A nanobody against a Paenibacillus mRNA interferase

The target is an mRNA interferase from Paenibacillus: MAVAMEQLMNKEVKRLDMWNANLGPKRGSVQSGQRPIVVLGNDIGNKYSPVVIVAPVTSKVKKPLPTHVKVSSEEVGLYDDSIILLEQIMTIPKDQLDFKITELPKKFNDAIVKAIGISLSM

The starting nanobody, numbered sequentially along its chain, is: EVQLVESGGGLVQPGRSLTLSCAASGFTFEDYYSGWYRQAPGKQRELVAAINRVRINYADSVKGRFTISRDNAKNSIYLQMNSLRPEDTALYYCARILLYEDMIDVVWGQGTQVTVSS

Modelled complex:
Amino acid sequence: MAVAMEQLMNKEVKRLDMWNANLGPKRGSVQSGQRPIVVLGNDIGNKYSPVVIVAPVTSKVKKPLPTHVKVSSEEVGLYDDSIILLEQIMTIPKDQLDFKITELPKKFNDAIVKAIGISLSM
Amino acid sequence: EVQLVESGGGLVQPGRSLTLSCAASGFTFEDYYSGWYRQAPGKQRELVAAINRVRINYADSVKGRFTISRDNAKNSIYLQMNSLRPEDTALYYCARILLYEDMIDVVWGQGTQVTVSS
């Protein structure tokens, strides 16, 4: 217990990081499996909590929603253009984070905040 | 077939420098997000530095000391490691990262050991 908690607390997770994460088995239309996620939570929580607040990333073609934030393949170095699904905000344990892929440019913050506000009726 | 071959590791004293190299076959570094990760005993693999056509990222712990670069003619990436510290001791991996058709695909090299010790 103490060693596992120390390892989780030593994991460097920052807001707007993109990580590969295991979202678990398929449950309906909830995003699942190994896939990129974007860290949404504040860095105090990211440092001290055993969990992180994230949104999944998908390259599947979806009907556009105002809760989607587009991410071009060129901006993050992925092969496919992708979207961040702010209608599927979730909390996951830090031990579900596999490895860090990249950091999103700070310019994405305004679009993400707007999409979160829409998703949560703010 | 995608392959990554790392080289340049070794035993060095604190404060010294090393350059790691990673040669790729089966893909072009210029077109993909690639980088260096490291794993010390008992720790998780962590990002050290990454590069693509438009961006370079460094871990905070190495900023100002390490420099990633790419040589497109040799289809290779490099990690220049200056002012090495004992905590930089780790197995260093080259990686290519791809999100393709809603799947993440990572190719890892075999790793090259860097040991910083007096």
């Amino acid at each position: 217990m103490a060693v596992a908690m120390e390892q989780l607390m030593n994991k460097e997770v920052k807001r707007l990081d993109m990580w590969n994460a295991n979202l678990g088995p398929k449950r309906g239309s909830v995003q699942s499996g190994q896939r990129p996620i974007v860290v949404l939570g504040n860095d105090i929580g990211n440092k001290y909590s055993p969990v992180v607040i994230v949104a999944p990333v998908t390259s599947k073609v979806k009907k556009p929603l105002p809760t989607h934030v587009k991410v071009s393949s060129e901006e993050v170095g992925l092969y496919d253009d992708s979207i961040i699904l702010l209608e599927q905000i979730m909390t996951i344990p830090k031990d579900q984070l596999d490895f860090k892929i990249t950091e999103l440019p700070k310019k994405f913050n305004d679009a993400i905040v707007k999409a979160i506000g829409i998703s949560l009726s703010m | 077939e995608v392959q990554l071959v790392e080289s340049g590791g070794g035993l060095v004293q604190p404060g010294r420098s090393l350059t790691l190299s990673c040669a790729a076959s089966g893909f072009t570094f210029e077109d993909y997000y690639s980088g260096w990760y490291r794993q010390a005993p008992g720790k998780q693999r962590e990002l050290v530095a990454a590069i693509n056509r438009v961006r370079i990222n460094y871990a905070d712990s190495v900023k100002g000391r390490f420099t990633i670069s790419r040589d497109n003619a040799k289809n290779s990436i490099y990690l220049q490691m200056n002012s090495l510290r004992p905590e930089d001791t780790a197995l260093y991996y080259c990686a290519r990262i791809l999100l393709y058709e809603d799947m993440i695909d990572v190719v890892w090299g075999q790793g090259t050991q860097v040991t910083v010790s007096s």

All structures and changes in binding described here come from computation, and none from experiment.

The first candidate carries V106L in the nanobody's CDR3, where valine rests against the target's F99. Predicted affinity falls steeply. No reliable bound arrangement emerges, so the cause is uncertain, although the longer leucine may fit less well beside the aromatic ring.

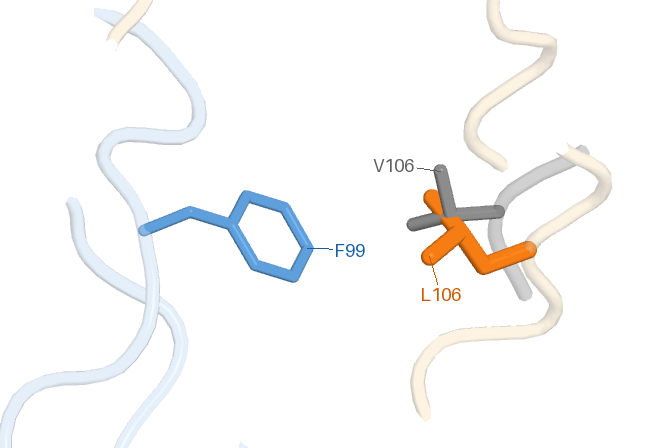
V106L beside target F99, with the old side chain gray, the new one orange and the target blue. Only one of the repeated predictions is pictured each time, with dashes for its possible hydrogen bonds; the text follows the consensus of the predictions, so the two can differ.

N52H changes a CDR2 asparagine that lies against the target's G77. The mutation is expected to hurt. The nanobody cannot be placed with confidence, and one possibility is that a ring is too bulky so close to the target's backbone.

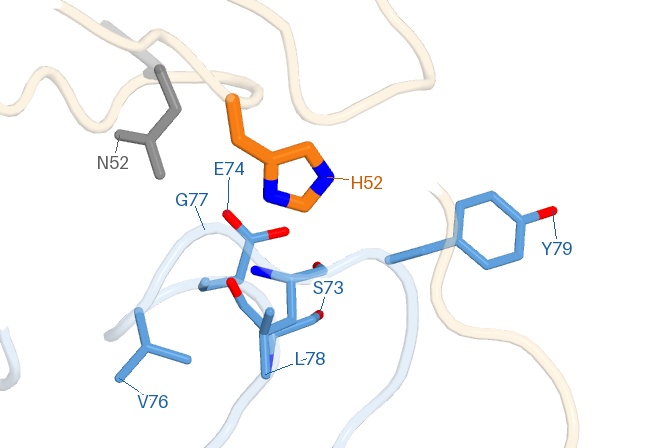
N52H with the target stretch around V76, G77 and L78.

The next candidate combines R55L and I97Y. In CDR2, R55 hydrogen-bonds to the backbone of target E103 and touches P105, while I97 in CDR3 contacts target F99. The pair scores far below the starting design. Without a trustworthy model of the complex, the loss cannot be traced to either mutation.

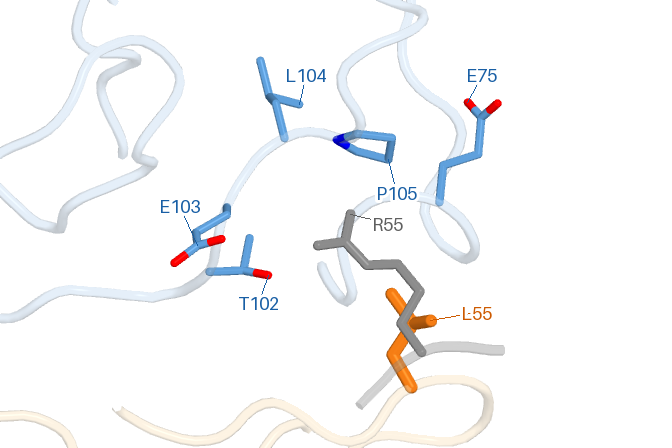
R55L near target E103, L104 and P105.

I97S alone puts a small polar side chain in place of the isoleucine touching target F99. It is predicted to be strongly deleterious. The binding geometry is again unresolved, but serine plausibly offers too little nonpolar surface. The starting design remains the running best.

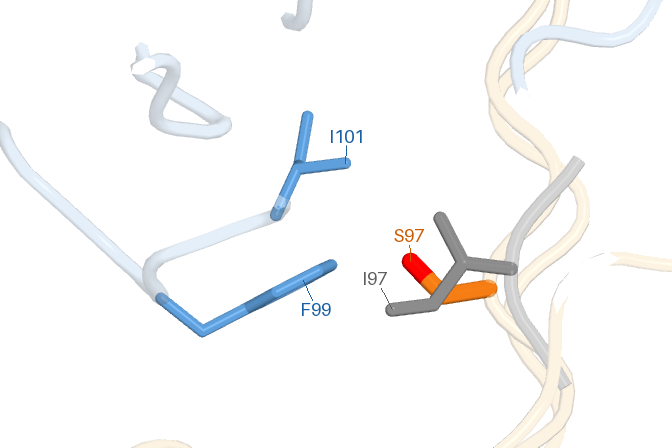
I97S with target F99 and I101.

In CDR3, L98R replaces a leucine lying against the target's Y79. The modelled interface improves, and this candidate becomes the running best. Arginine keeps the Y79 contact, probably because its long chain and flat, charged tip suit an aromatic face. Elsewhere, nanobody R55 gains a hydrogen bond to the backbone of target E75, and I104 reaches target P36. Nanobody R53 loses its salt bridge to target E74, and Y100 leaves target Y79.

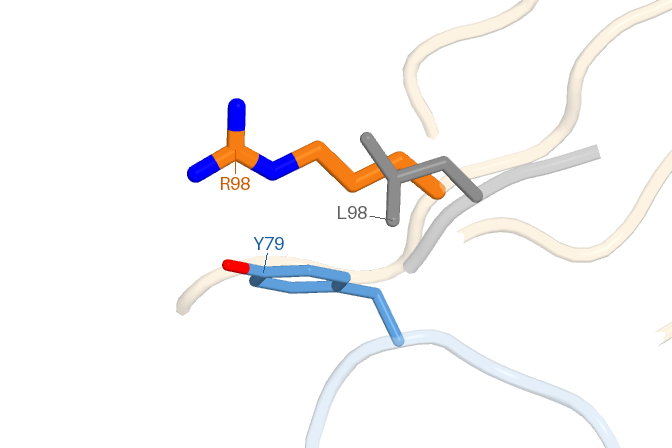
L98R beside target Y79.

Y33F removes the hydroxyl from a CDR1 tyrosine that touches target G77, I101 and T102 and hydrogen-bonds to T102 and the I101 backbone. Predicted affinity falls. Phenylalanine still meets G77 and I101, but both hydrogen bonds and the T102 contact disappear. A ring at this position seems to depend on the hydroxyl to engage the polar groups nearby.

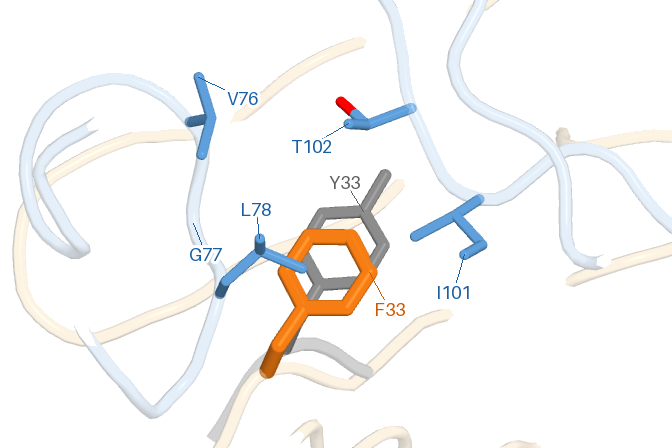
Y33F among target G77, I101 and T102.

Y100P and V106L are then made together in CDR3, where Y100 only grazes target D80 and V106 contacts target F99. The candidate scores below the running best. Proline makes little contact, and leucine stays on F99. New interactions, including a salt bridge from nanobody R98 to target D80, come with lost packing at target T58 and S59. The earlier V106L result casts suspicion on the leucine, although proline may also constrain the loop.

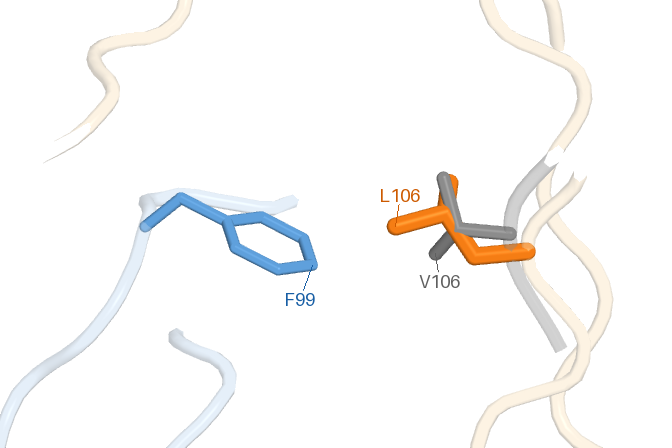
V106L, made together with Y100P, beside target F99.

R98W places a large aromatic side chain where the CDR3 arginine meets target Y79. This is predicted to be deleterious. Tryptophan also touches Y79, but nanobody Y32 no longer does, and L99 and I104 lose their packing against target S59 and P36, respectively. The rigid indole may keep its own contact at the expense of its neighbours.

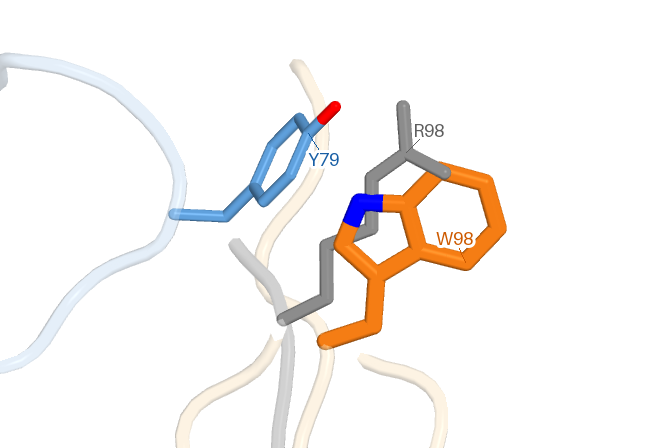
R98W beside target Y79.

Y33L in CDR1 and N57L in CDR2 alter two residues that both hydrogen-bond to target T102, the tyrosine also touching G77 and I101. Predicted affinity rises sharply, and both mutations join L98R in the running best. L33 now lies against target I101 and T102, and L57 against T102 and E103. Nanobody D31 reaches target Y79, while N52 and R53 gain hydrogen bonds to the target backbone at V76 and S73, although contacts with target E75 and T58 are lost. Nonpolar packing along this strand apparently more than replaces the bonds to T102, but neither leucine can be credited alone.

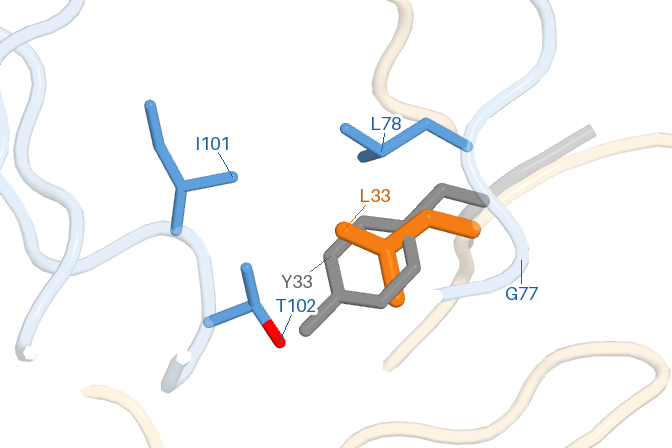
Y33L with target G77, L78, I101 and T102.

Another candidate pairs N52S with R98G. Nanobody N52 hydrogen-bonds to the backbone of target V76 and G77, and R98 by now adds a salt bridge with target D80 to its Y79 contact. The modelled interface deteriorates. Serine scarcely reaches G77, glycine makes no lasting contact, and nanobody D31 and Y32 both leave Y79. Either shortened side chain could explain the loss, which new contacts from nanobody D102 to target T58 and S59 do not offset.

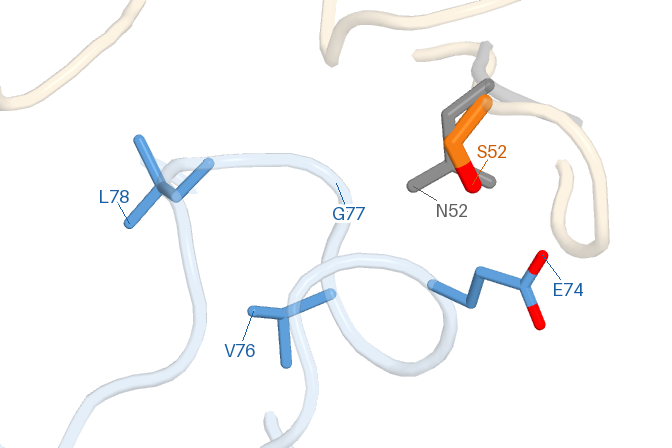
N52S near target V76, G77 and L78.

I104V trims one carbon from a CDR3 residue that sits against target N20, P36 and I101. The mutation is expected to help and is carried forward. Valine retains those partners and adds target F99, while nanobody L33 gains target L78 and V54 gains target G77. The smaller branched side chain probably lets the surfaces settle closer together.

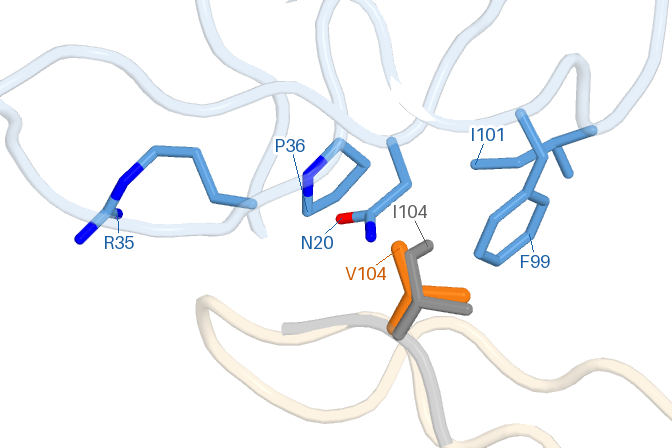
I104V among target N20, P36, F99 and I101.

L99I shifts the branch point of a CDR3 side chain nestled among target M18, P36, L78 and I101. The change is predicted to be neutral, so leucine stays. Isoleucine loses I101 but keeps the other partners and the hydrogen bond from its backbone to target S59. This hydrophobic patch seems to tolerate a modest change of shape.

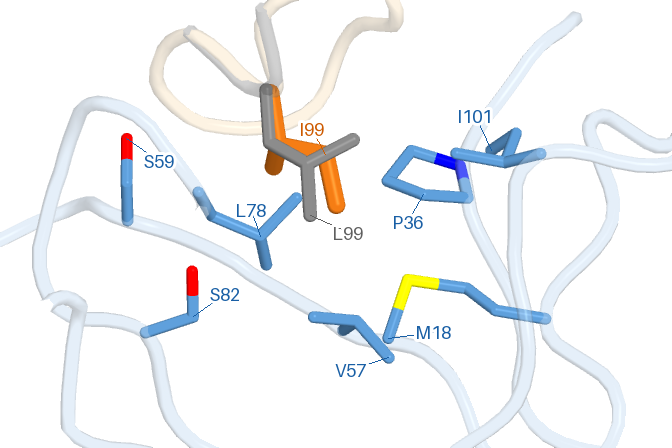
L99I among target M18, P36, L78 and I101.

E101G removes a CDR3 side chain that touches target K60, at a position whose backbone hydrogen-bonds to target T58 and S59. Predicted affinity is about unchanged, and the mutation is not kept. The K60 contact goes, as does that between nanobody L99 and target I101, but the backbone bonds persist. The main chain therefore appears to do most of the work here.

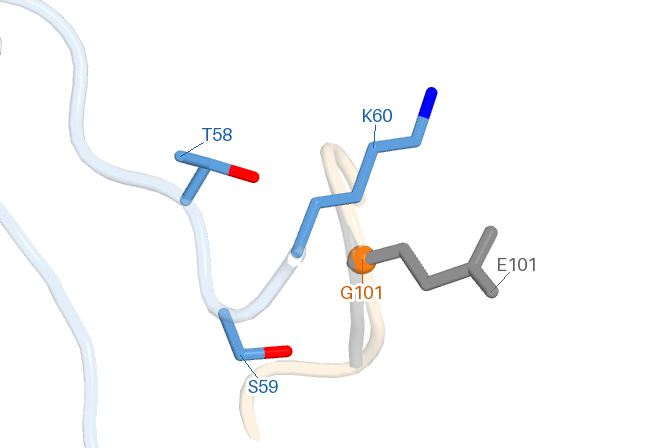
E101G with target T58, S59 and K60.

In CDR1, D31L exchanges an aspartate touching target Y79 for a nonpolar residue. The candidate scores about level with the running best and is set aside. Leucine meets the same ring, while nanobody L99 loses touch with target I101. The contact from position 31 seems to depend little on charge.

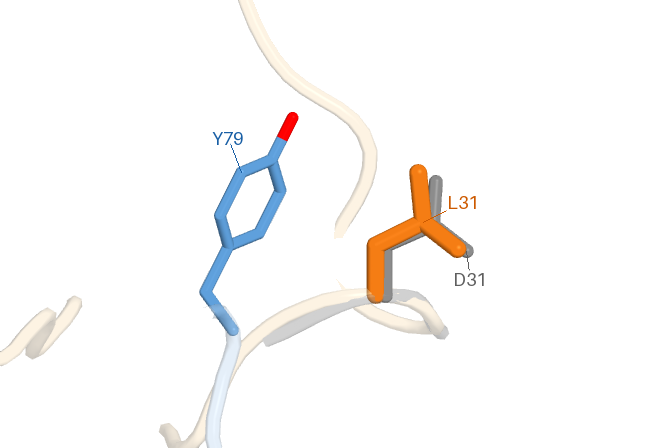
D31L beside target Y79.

I97F enlarges a CDR3 isoleucine that now only brushes target I101. It is expected to hurt. Phenylalanine reaches target F99, but nanobody L33 leaves target L78, and framework Q44 loses its hydrogen bond to the backbone of target L97. Taken with the serine and tyrosine candidates, this suggests that a medium-sized aliphatic residue here helps to position the rest of the binding surface.

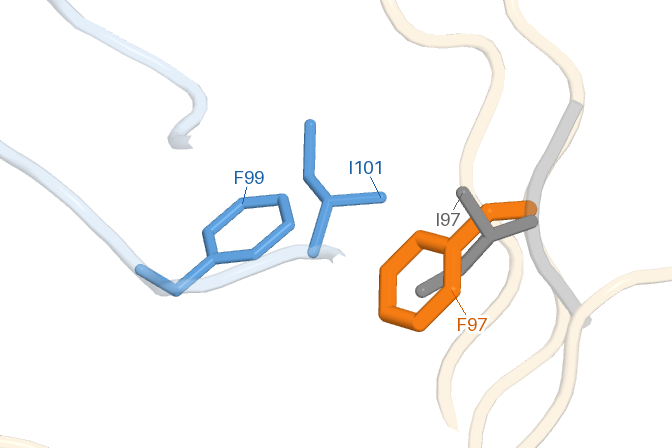
I97F with target F99 and I101.

N52Y and R98K together replace the asparagine bonded to the backbone of target V76 and G77 and the arginine engaging target Y79 and D80. Predicted affinity falls. Tyrosine touches G77 without the hydrogen bonds, lysine touches Y79 without the salt bridge, and neighbouring contacts with target V76, L78 and Y79 are lost. The geometry of the original polar groups probably matters, although the two effects cannot be separated.

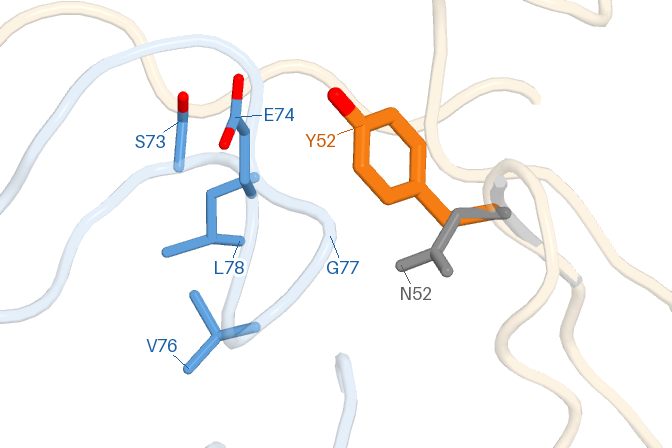
N52Y near target V76, G77 and L78.

Y32R changes a CDR1 tyrosine resting on target Y79, and the accompanying V106T changes the CDR3 valine on target F99. The combination is predicted to be deleterious. Arginine keeps the Y79 contact, but threonine hardly meets F99. Nanobody D31 also leaves Y79, and L33 loses target L78 and I101. Trading a methyl group for a hydroxyl beside F99 may be unfavorable, though Y32R could contribute as well.

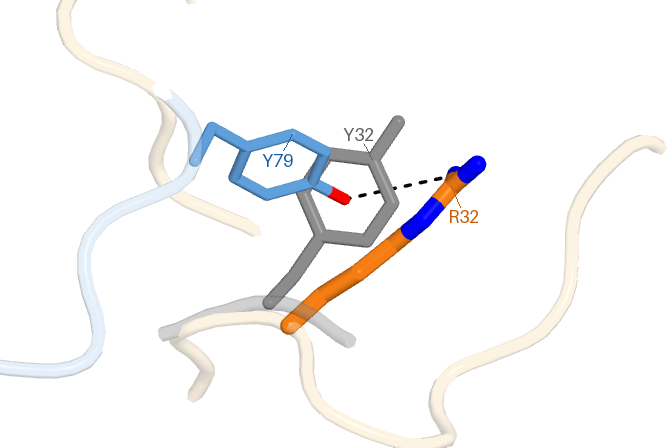
Y32R beside target Y79.

The best design overall carries Y33L, N57L, L98R and I104V, and it scores far above the starting nanobody with a confidently modelled interface: EVQLVESGGGLVQPGRSLTLSCAASGFTFEDYLSGWYRQAPGKQRELVAAINRVRILYADSVKGRFTISRDNAKNSIYLQMNSLRPEDTALYYCARIRLYEDMVDVVWGQGTQVTVSS

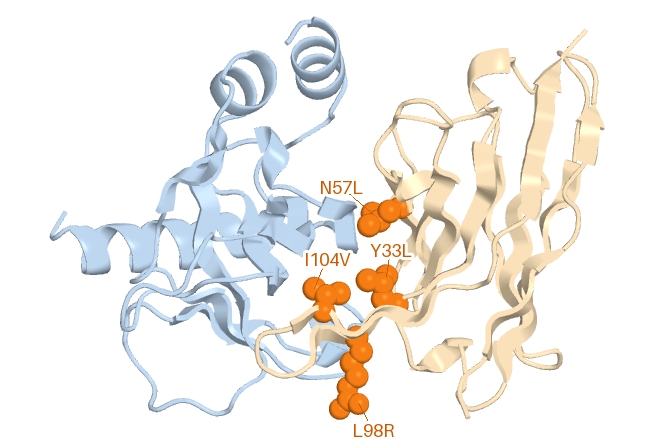
The whole complex, with the target pale blue, the nanobody pale orange and the side chains from Y33L, N57L, L98R and I104V as orange spheres.

The predictions favor a binder that covers the target strand from F99 to E103 with well-fitted, largely nonpolar side chains. Leucines at nanobody positions 33 and 57, favored as a pair, cover target I101 to E103. Valines at 104 and 106 join framework Y37 and W108 around target F99. Either leucine or isoleucine at nanobody position 99 suits the adjoining patch of target M18, P36 and L78.

Around this core, the favored design makes specific polar contacts. Asparagine at 52 bonds to the backbone of target V76 and G77, and arginine at 98 engages both Y79 and D80 of the target. The nanobody backbone at 101 bonds to target T58 and S59, while D102, which no candidate varies, forms salt bridges with target R35 and K60. The side chains at nanobody positions 31 and 101 appear more forgiving.

The predictions disfavor serine or an aromatic ring at nanobody position 97, leucine at 106, tryptophan at 98, histidine at 52 and phenylalanine in place of tyrosine at 33. Added bulk deserves particular caution, since a larger side chain can keep or gain a contact of its own while others are lost around it.